A binder for this site on the DUF4309 domain-containing protein from Niallia faces a problem of mixed chemistry. Hydrophobic side chains on the target's strands and loops lie beside arginines and acidic residues, and covering the greasy ones risks taking water away from the charged ones.

The target sequence is: MLNKKPTITTVAVLTGAILGLGATSSSPIQPAQAEEKPSMESAITNEKAAEKLNQLYNRAFIGKSISYASDFQINKTTQKEVHKALGQPMPANENSEFDIYTATMGSPGFGFSYNENGTIQQIRYFGRNVERQQDIGGVTPAVLSSKLGSADNIRFISSTGEMNYIYKTGKYEIQFVIGRDNTVSHVNLMVKE

The starting design, a helical minibinder of 63 residues, is: MDDDDDASTAEIRRRIRELRRSPNPKDVAVYAELARLLEQLDARGALDDEERDRLVMLRTYFQ

All structures here are computer models, and every effect on binding is predicted from them rather than measured. Residues numbered up to 63 belong to the binder, and those from 90 upward to the target. Each variant is built on and compared with the template, the best design so far. At the start, the binder's third helix lies across the target's strands.

L37→A shortens a leucine in the second helix that has no lasting contact with the target. The variant ranks better and becomes the template. The alanine makes no steady contact either, but the pose shifts: V28 reaches target N93, Y31 reaches M90, and D49 forms a salt bridge with R128, while D3 and A7 let go of R180 and S159. The benefit is probably indirect, through how the helices settle.

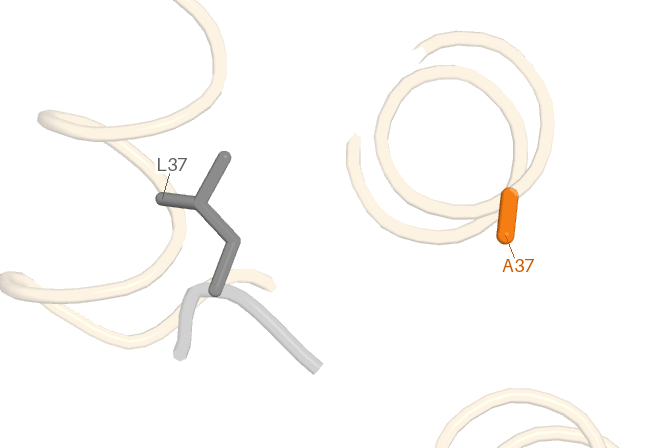
L37→A, with the old binder laid onto the new pose, the old side chain gray and the new one orange; target residues are blue in close-ups, but none is near enough here. Only one of the repeated predictions is pictured each time, with dashes for its possible hydrogen bonds; a bond that most other predictions lack is treated as absent in the text.

R59→V replaces a third-helix arginine that rests against target T160. Predicted affinity falls sharply, and the model finds no reliable pose. A short, branched valine probably cannot span the same distance, nor can it pair with target E162, as the arginine does in the starting design.

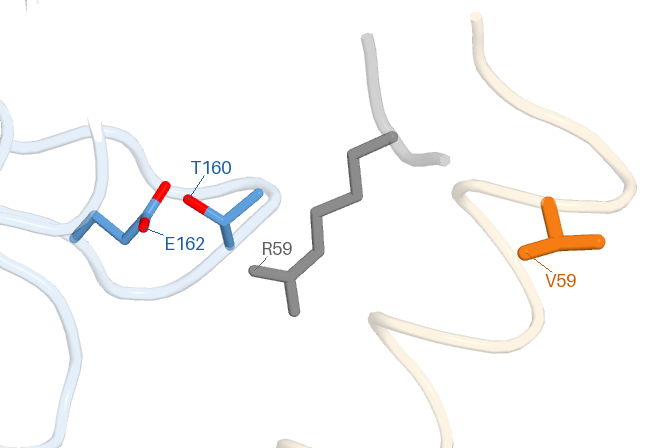
R59→V laid onto the template's pose, with target T160 and E162.

F62→Y adds a hydroxyl to a third-helix ring that only grazes target N93. This variant comes out far behind in the prediction, with its placement uncertain. So faint a contact does not explain the loss.

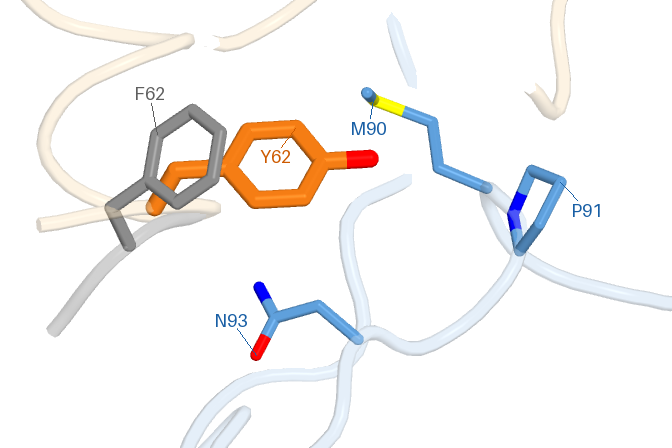
F62→Y laid onto the template's pose, with target M90, P91 and N93.

D42→T/M57→I changes a second-helix aspartate that brushes target R180 and a third-helix methionine lying on M90, I100 and T102. The ranking is about the same, so the template stays. T42 leans on R180, I57 keeps M90 and I100 while trading T102 for F126, and V56 loses S185. One hydrophobic side chain seems able to stand in for another at 57, at least in this pairing.

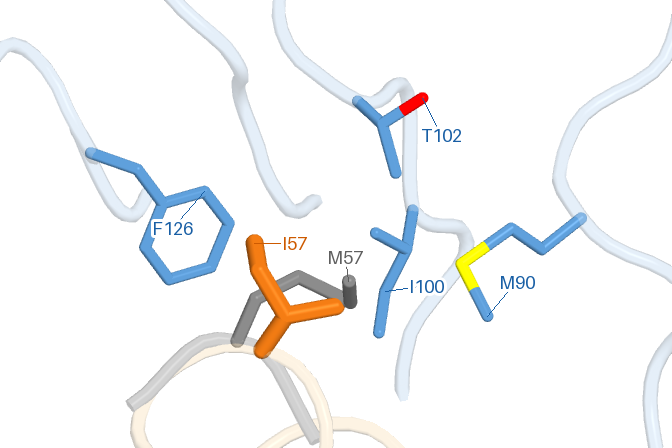
M57→I, with target M90, I100, T102 and F126.

T60→I alters a third-helix threonine that nestles among target F98, I100, R124 and F126 and hydrogen-bonds to R124. By the score the variant is far inferior, and no dependable pose emerges. Isoleucine is bulkier and lacks the hydroxyl, so it may crowd the pocket while depriving the arginine of a partner.

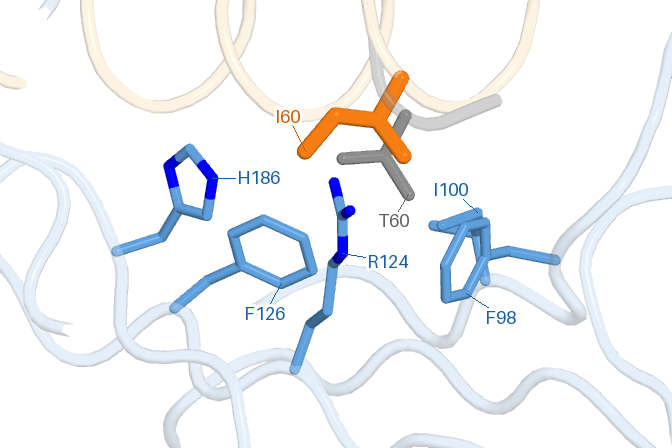
T60→I, with target F98, I100, R124, F126 and H186.

V28→I lengthens a second-helix valine that touches target N93. Predicted affinity is essentially unchanged, and the edit is not kept. Isoleucine meets the same asparagine, so the extra carbon apparently finds nothing new.

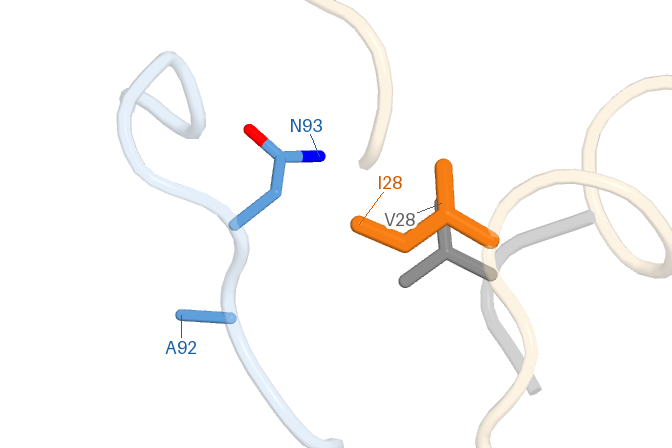
V28→I, with target A92 and N93.

K26→Y/D42→Q exchanges a loop lysine lying against target P91 and the aspartate at the fringe of R180. The pair ranks much worse and cannot be placed with confidence. Both edits remove a charge, and one adds a bulky ring, but their effects cannot be separated.

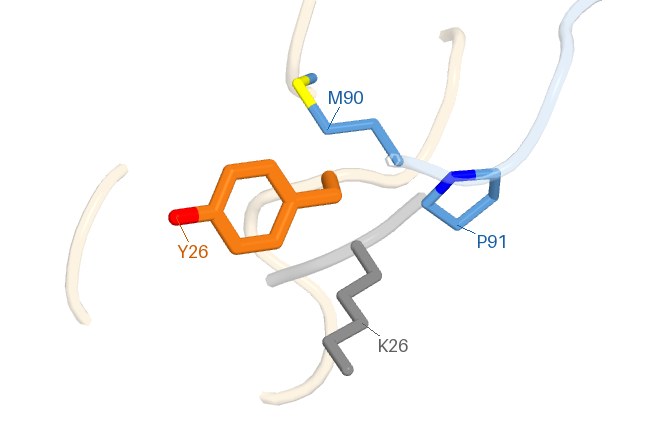
K26→Y laid onto the template's pose, with target M90 and P91.

M57→V/T60→L edits the methionine on target M90, I100 and T102 together with the threonine bonded to R124. Predicted affinity drops steeply, and the pose is unresolved. As with isoleucine, position 60 gains bulk and loses its hydroxyl, which may be explanation enough; the valine's share is unknown.

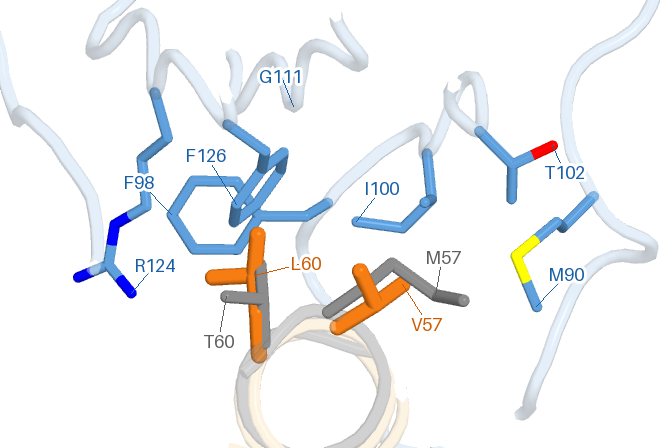
M57→V/T60→L, with target residues including M90, F98, I100, T102, R124 and F126.

Y31→M/R59→N replaces a second-helix tyrosine on target M90 and the arginine on T160. The result is far inferior by the score, with no trustworthy pose. Asparagine, like valine, lacks the reach and charge of R59, making that edit a plausible cause, though M31 may contribute.

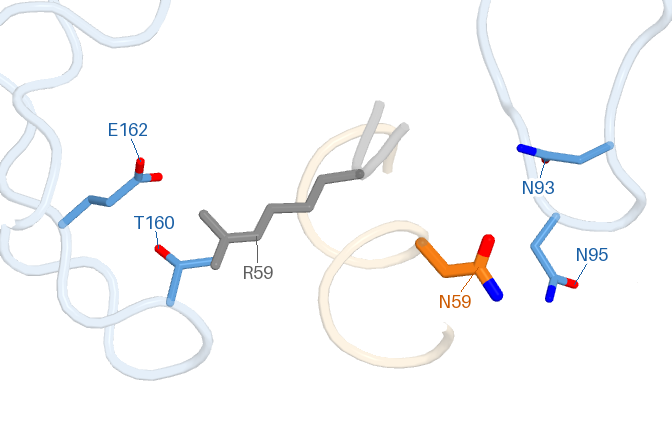
R59→N, with target N93, N95, T160 and E162.

R52→D reverses the charge of a third-helix arginine that forms a salt bridge with target D181 but also sits near the like-charged R128. The variant falls far behind in the prediction and finds no convincing placement. A short aspartate may face repulsion from D181 without reaching R128 in compensation.

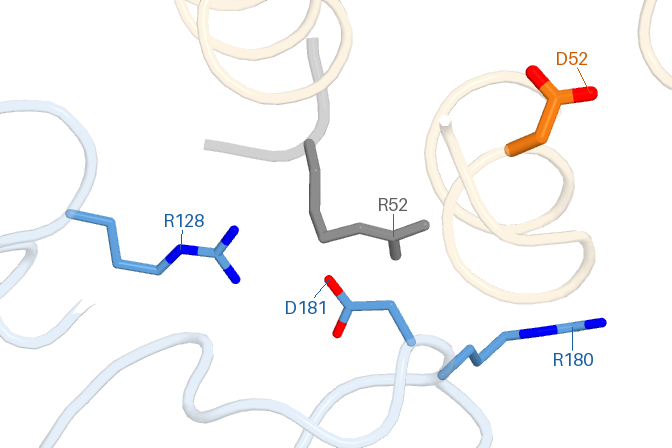
R52→D laid onto the template's pose, with target R128, R180 and D181.

V28→S/D42→N puts neutral, polar side chains in place of the valine on target N93 and the aspartate just touching R180. It ranks far worse, and the pose is uncertain. Serine offers less nonpolar surface and is less suited to a helix, but either edit could be responsible.

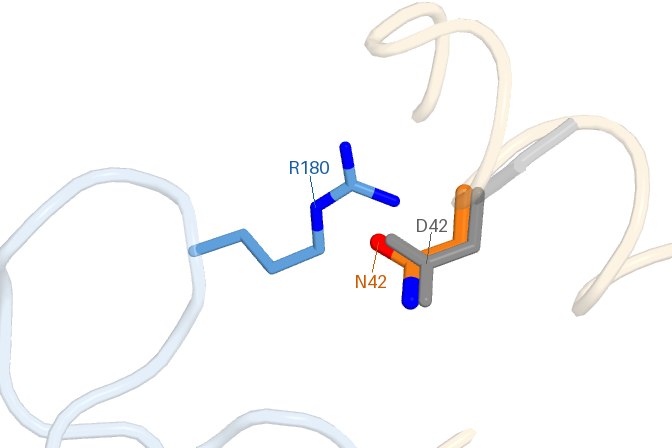
D42→N, with target R180.

M1→V/V56→A changes the first residue, which has no steady target contact, and a third-helix valine that touches target F126, S185 and H186. Predicted affinity rises, and both edits enter the template. V1 also lacks steady contact, A56 touches only F126, and D53 loses its salt bridge to R128 and its hydrogen bond to N129. The lost contacts do not explain the gain; a smaller residue at 56 may let the helix sit more comfortably, though that edit is not isolated.

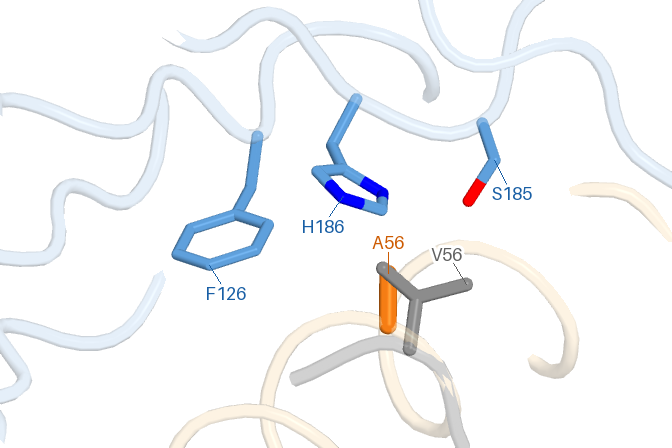
V56→A, with target F126, S185 and H186.

D49→N/R52→E alters two third-helix residues, the aspartate paired with target R128 and the arginine that lies against R128 and pairs with D181. The prediction comes out about level, and neither edit is kept. N49 hydrogen-bonds to R128, while E52 forms a salt bridge with it but sits near the like-charged D181. E50 and D53 also gain contacts on the R128–N129 loop, and Q63 leaves F98. Position 52 seems to swap one attraction and repulsion for another, perhaps because glutamate reaches farther than aspartate.

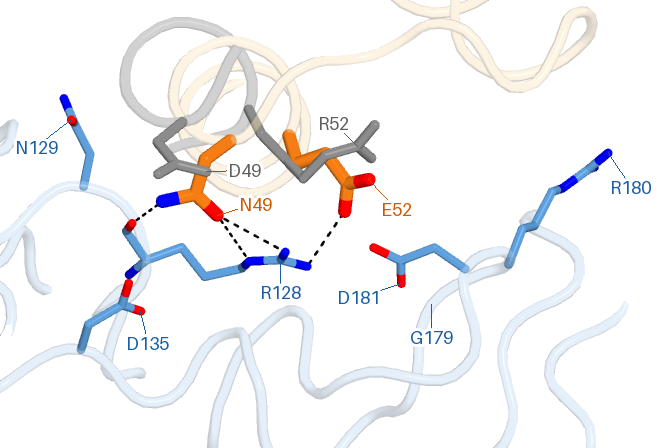
D49→N/R52→E, with target residues including R128, N129, R180 and D181.

R52→Y/A56→L replaces the arginine between target R128 and D181 and the alanine on F126. This pair ranks much worse, without a reliable pose. Tyrosine can form a salt bridge with neither neighbor and leucine may be too large, so there are two likely causes.

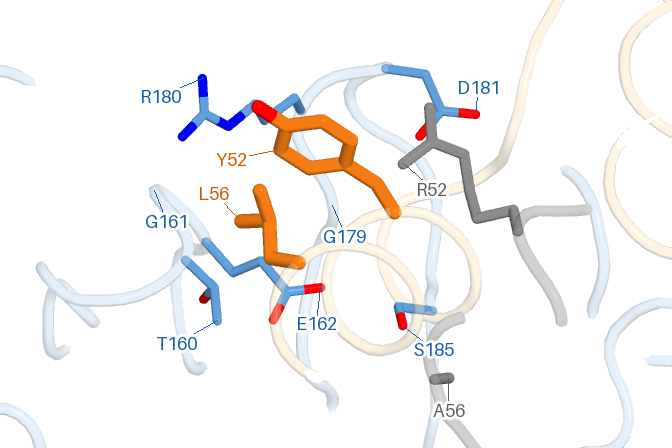
R52→Y/A56→L laid onto the template's pose, with target residues including T160, E162, R180, D181 and S185.

M57→N swaps the methionine, which now rests on target T102 and F126, for a short amide. Predicted affinity falls a long way, and the model cannot settle on a placement. Burying a polar group here probably costs it its water with little in return.

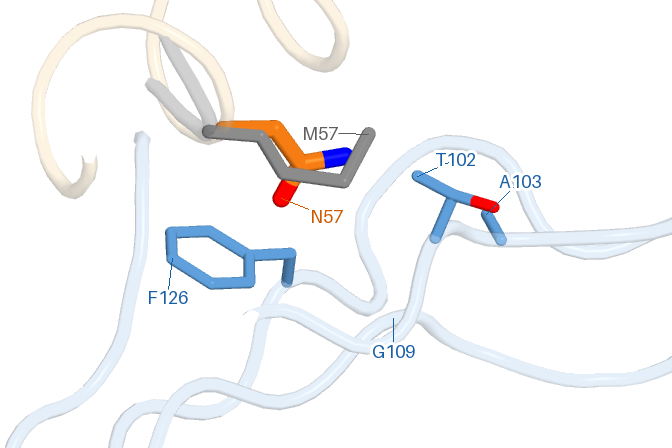
M57→N laid onto the template's pose, with target T102, A103, G109 and F126.

A56→M lengthens the alanine that sits on target F126. By the score it is greatly inferior, and its pose is in doubt. Together with the alanine and leucine variants, this suggests there is little room between the helix and the target's strands.

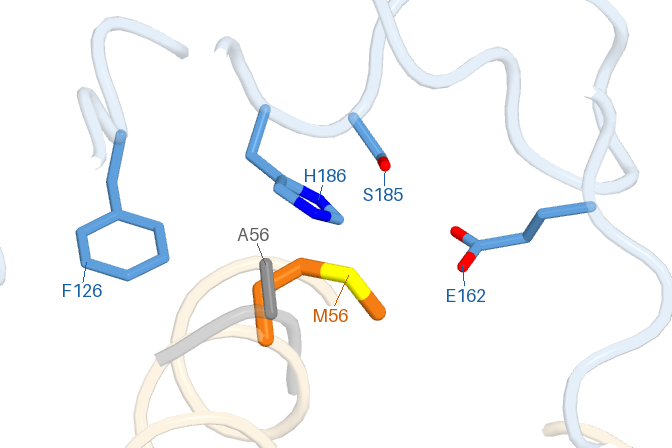
A56→M, with target F126, E162, S185 and H186.

Y31→L/D53→N changes the tyrosine on target M90 and a third-helix aspartate that lies against R128. The variant comes out ahead in the prediction and becomes the template. L31 only skims M90, whereas N53 touches both F126 and R128 and hydrogen-bonds to the R128 backbone. E50 gains N129, and Q63 loses F98. A neutral amide, which can donate a hydrogen bond, may suit the edge of an aromatic ring better than a carboxylate, but the credit belongs to the pair.

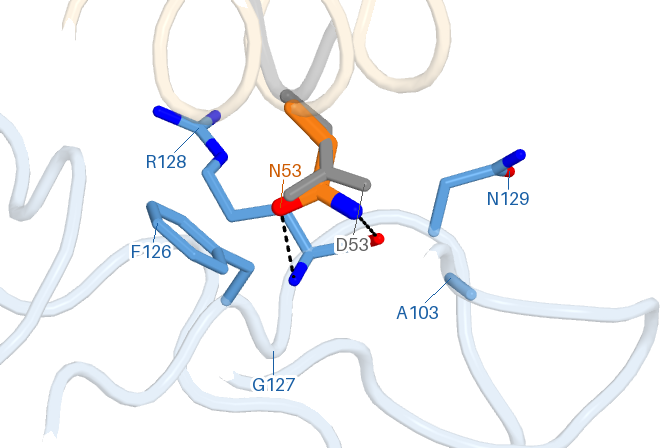
D53→N, with target A103, F126, G127, R128 and N129.

D42→F/M57→F puts aromatic rings in place of the aspartate, now in a salt bridge with target R180, and the methionine on T102 and F126. The variant ranks far worse, no pose is well supported, and the template stands. A rigid ring may not fit at 57, and the salt bridge from 42 becomes impossible; either could matter.

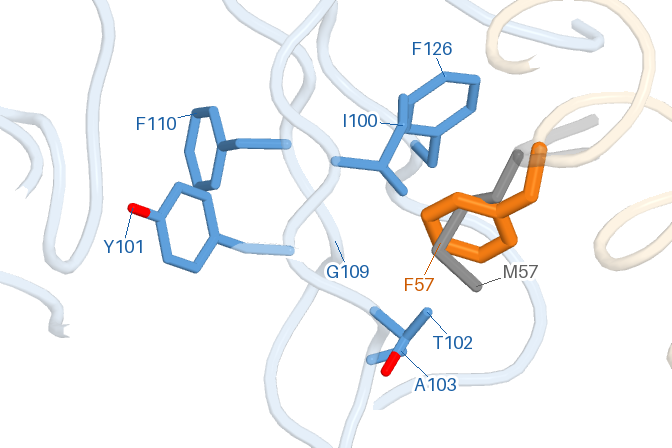
M57→F, with target residues including I100, T102, A103, G109 and F126.

The best design overall carries M1→V/Y31→L/L37→A/D53→N/V56→A. It ranks far better than the start, and its interface is predicted with confidence.

Its sequence is: VDDDDDASTAEIRRRIRELRRSPNPKDVAVLAELARALEQLDARGALDDEERNRLAMLRTYFQ

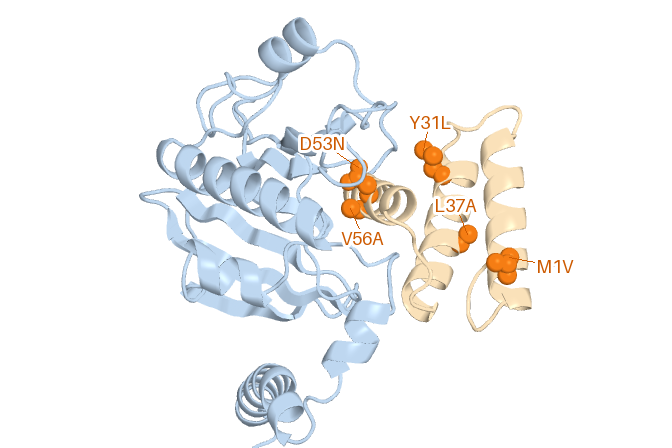
The whole final complex, with the target pale blue, the binder pale orange and the side chains that differ from the start as orange spheres.

The predictions favor a third helix that fits closely over target F98, I100 and F126. They prefer a small residue at binder position 56, a methionine or perhaps isoleucine at 57, and a threonine at 60 that can hydrogen-bond to R124. Y61, never varied, covers target M90 and I100, and its neighbor at 62 does better as phenylalanine than as tyrosine.

Around this center, the models favor long charged side chains, with R59 reaching target T160 and E162 and R52 pairing with D181. The best design also meets target R128 with D49 and the neutral N53, and R180 with D42, although these positions are never tested alone. The changes to avoid, by these predictions, are added bulk at 56, larger nonpolar residues at 60, a polar residue or possibly a ring at 57, and short side chains at 52 and 59.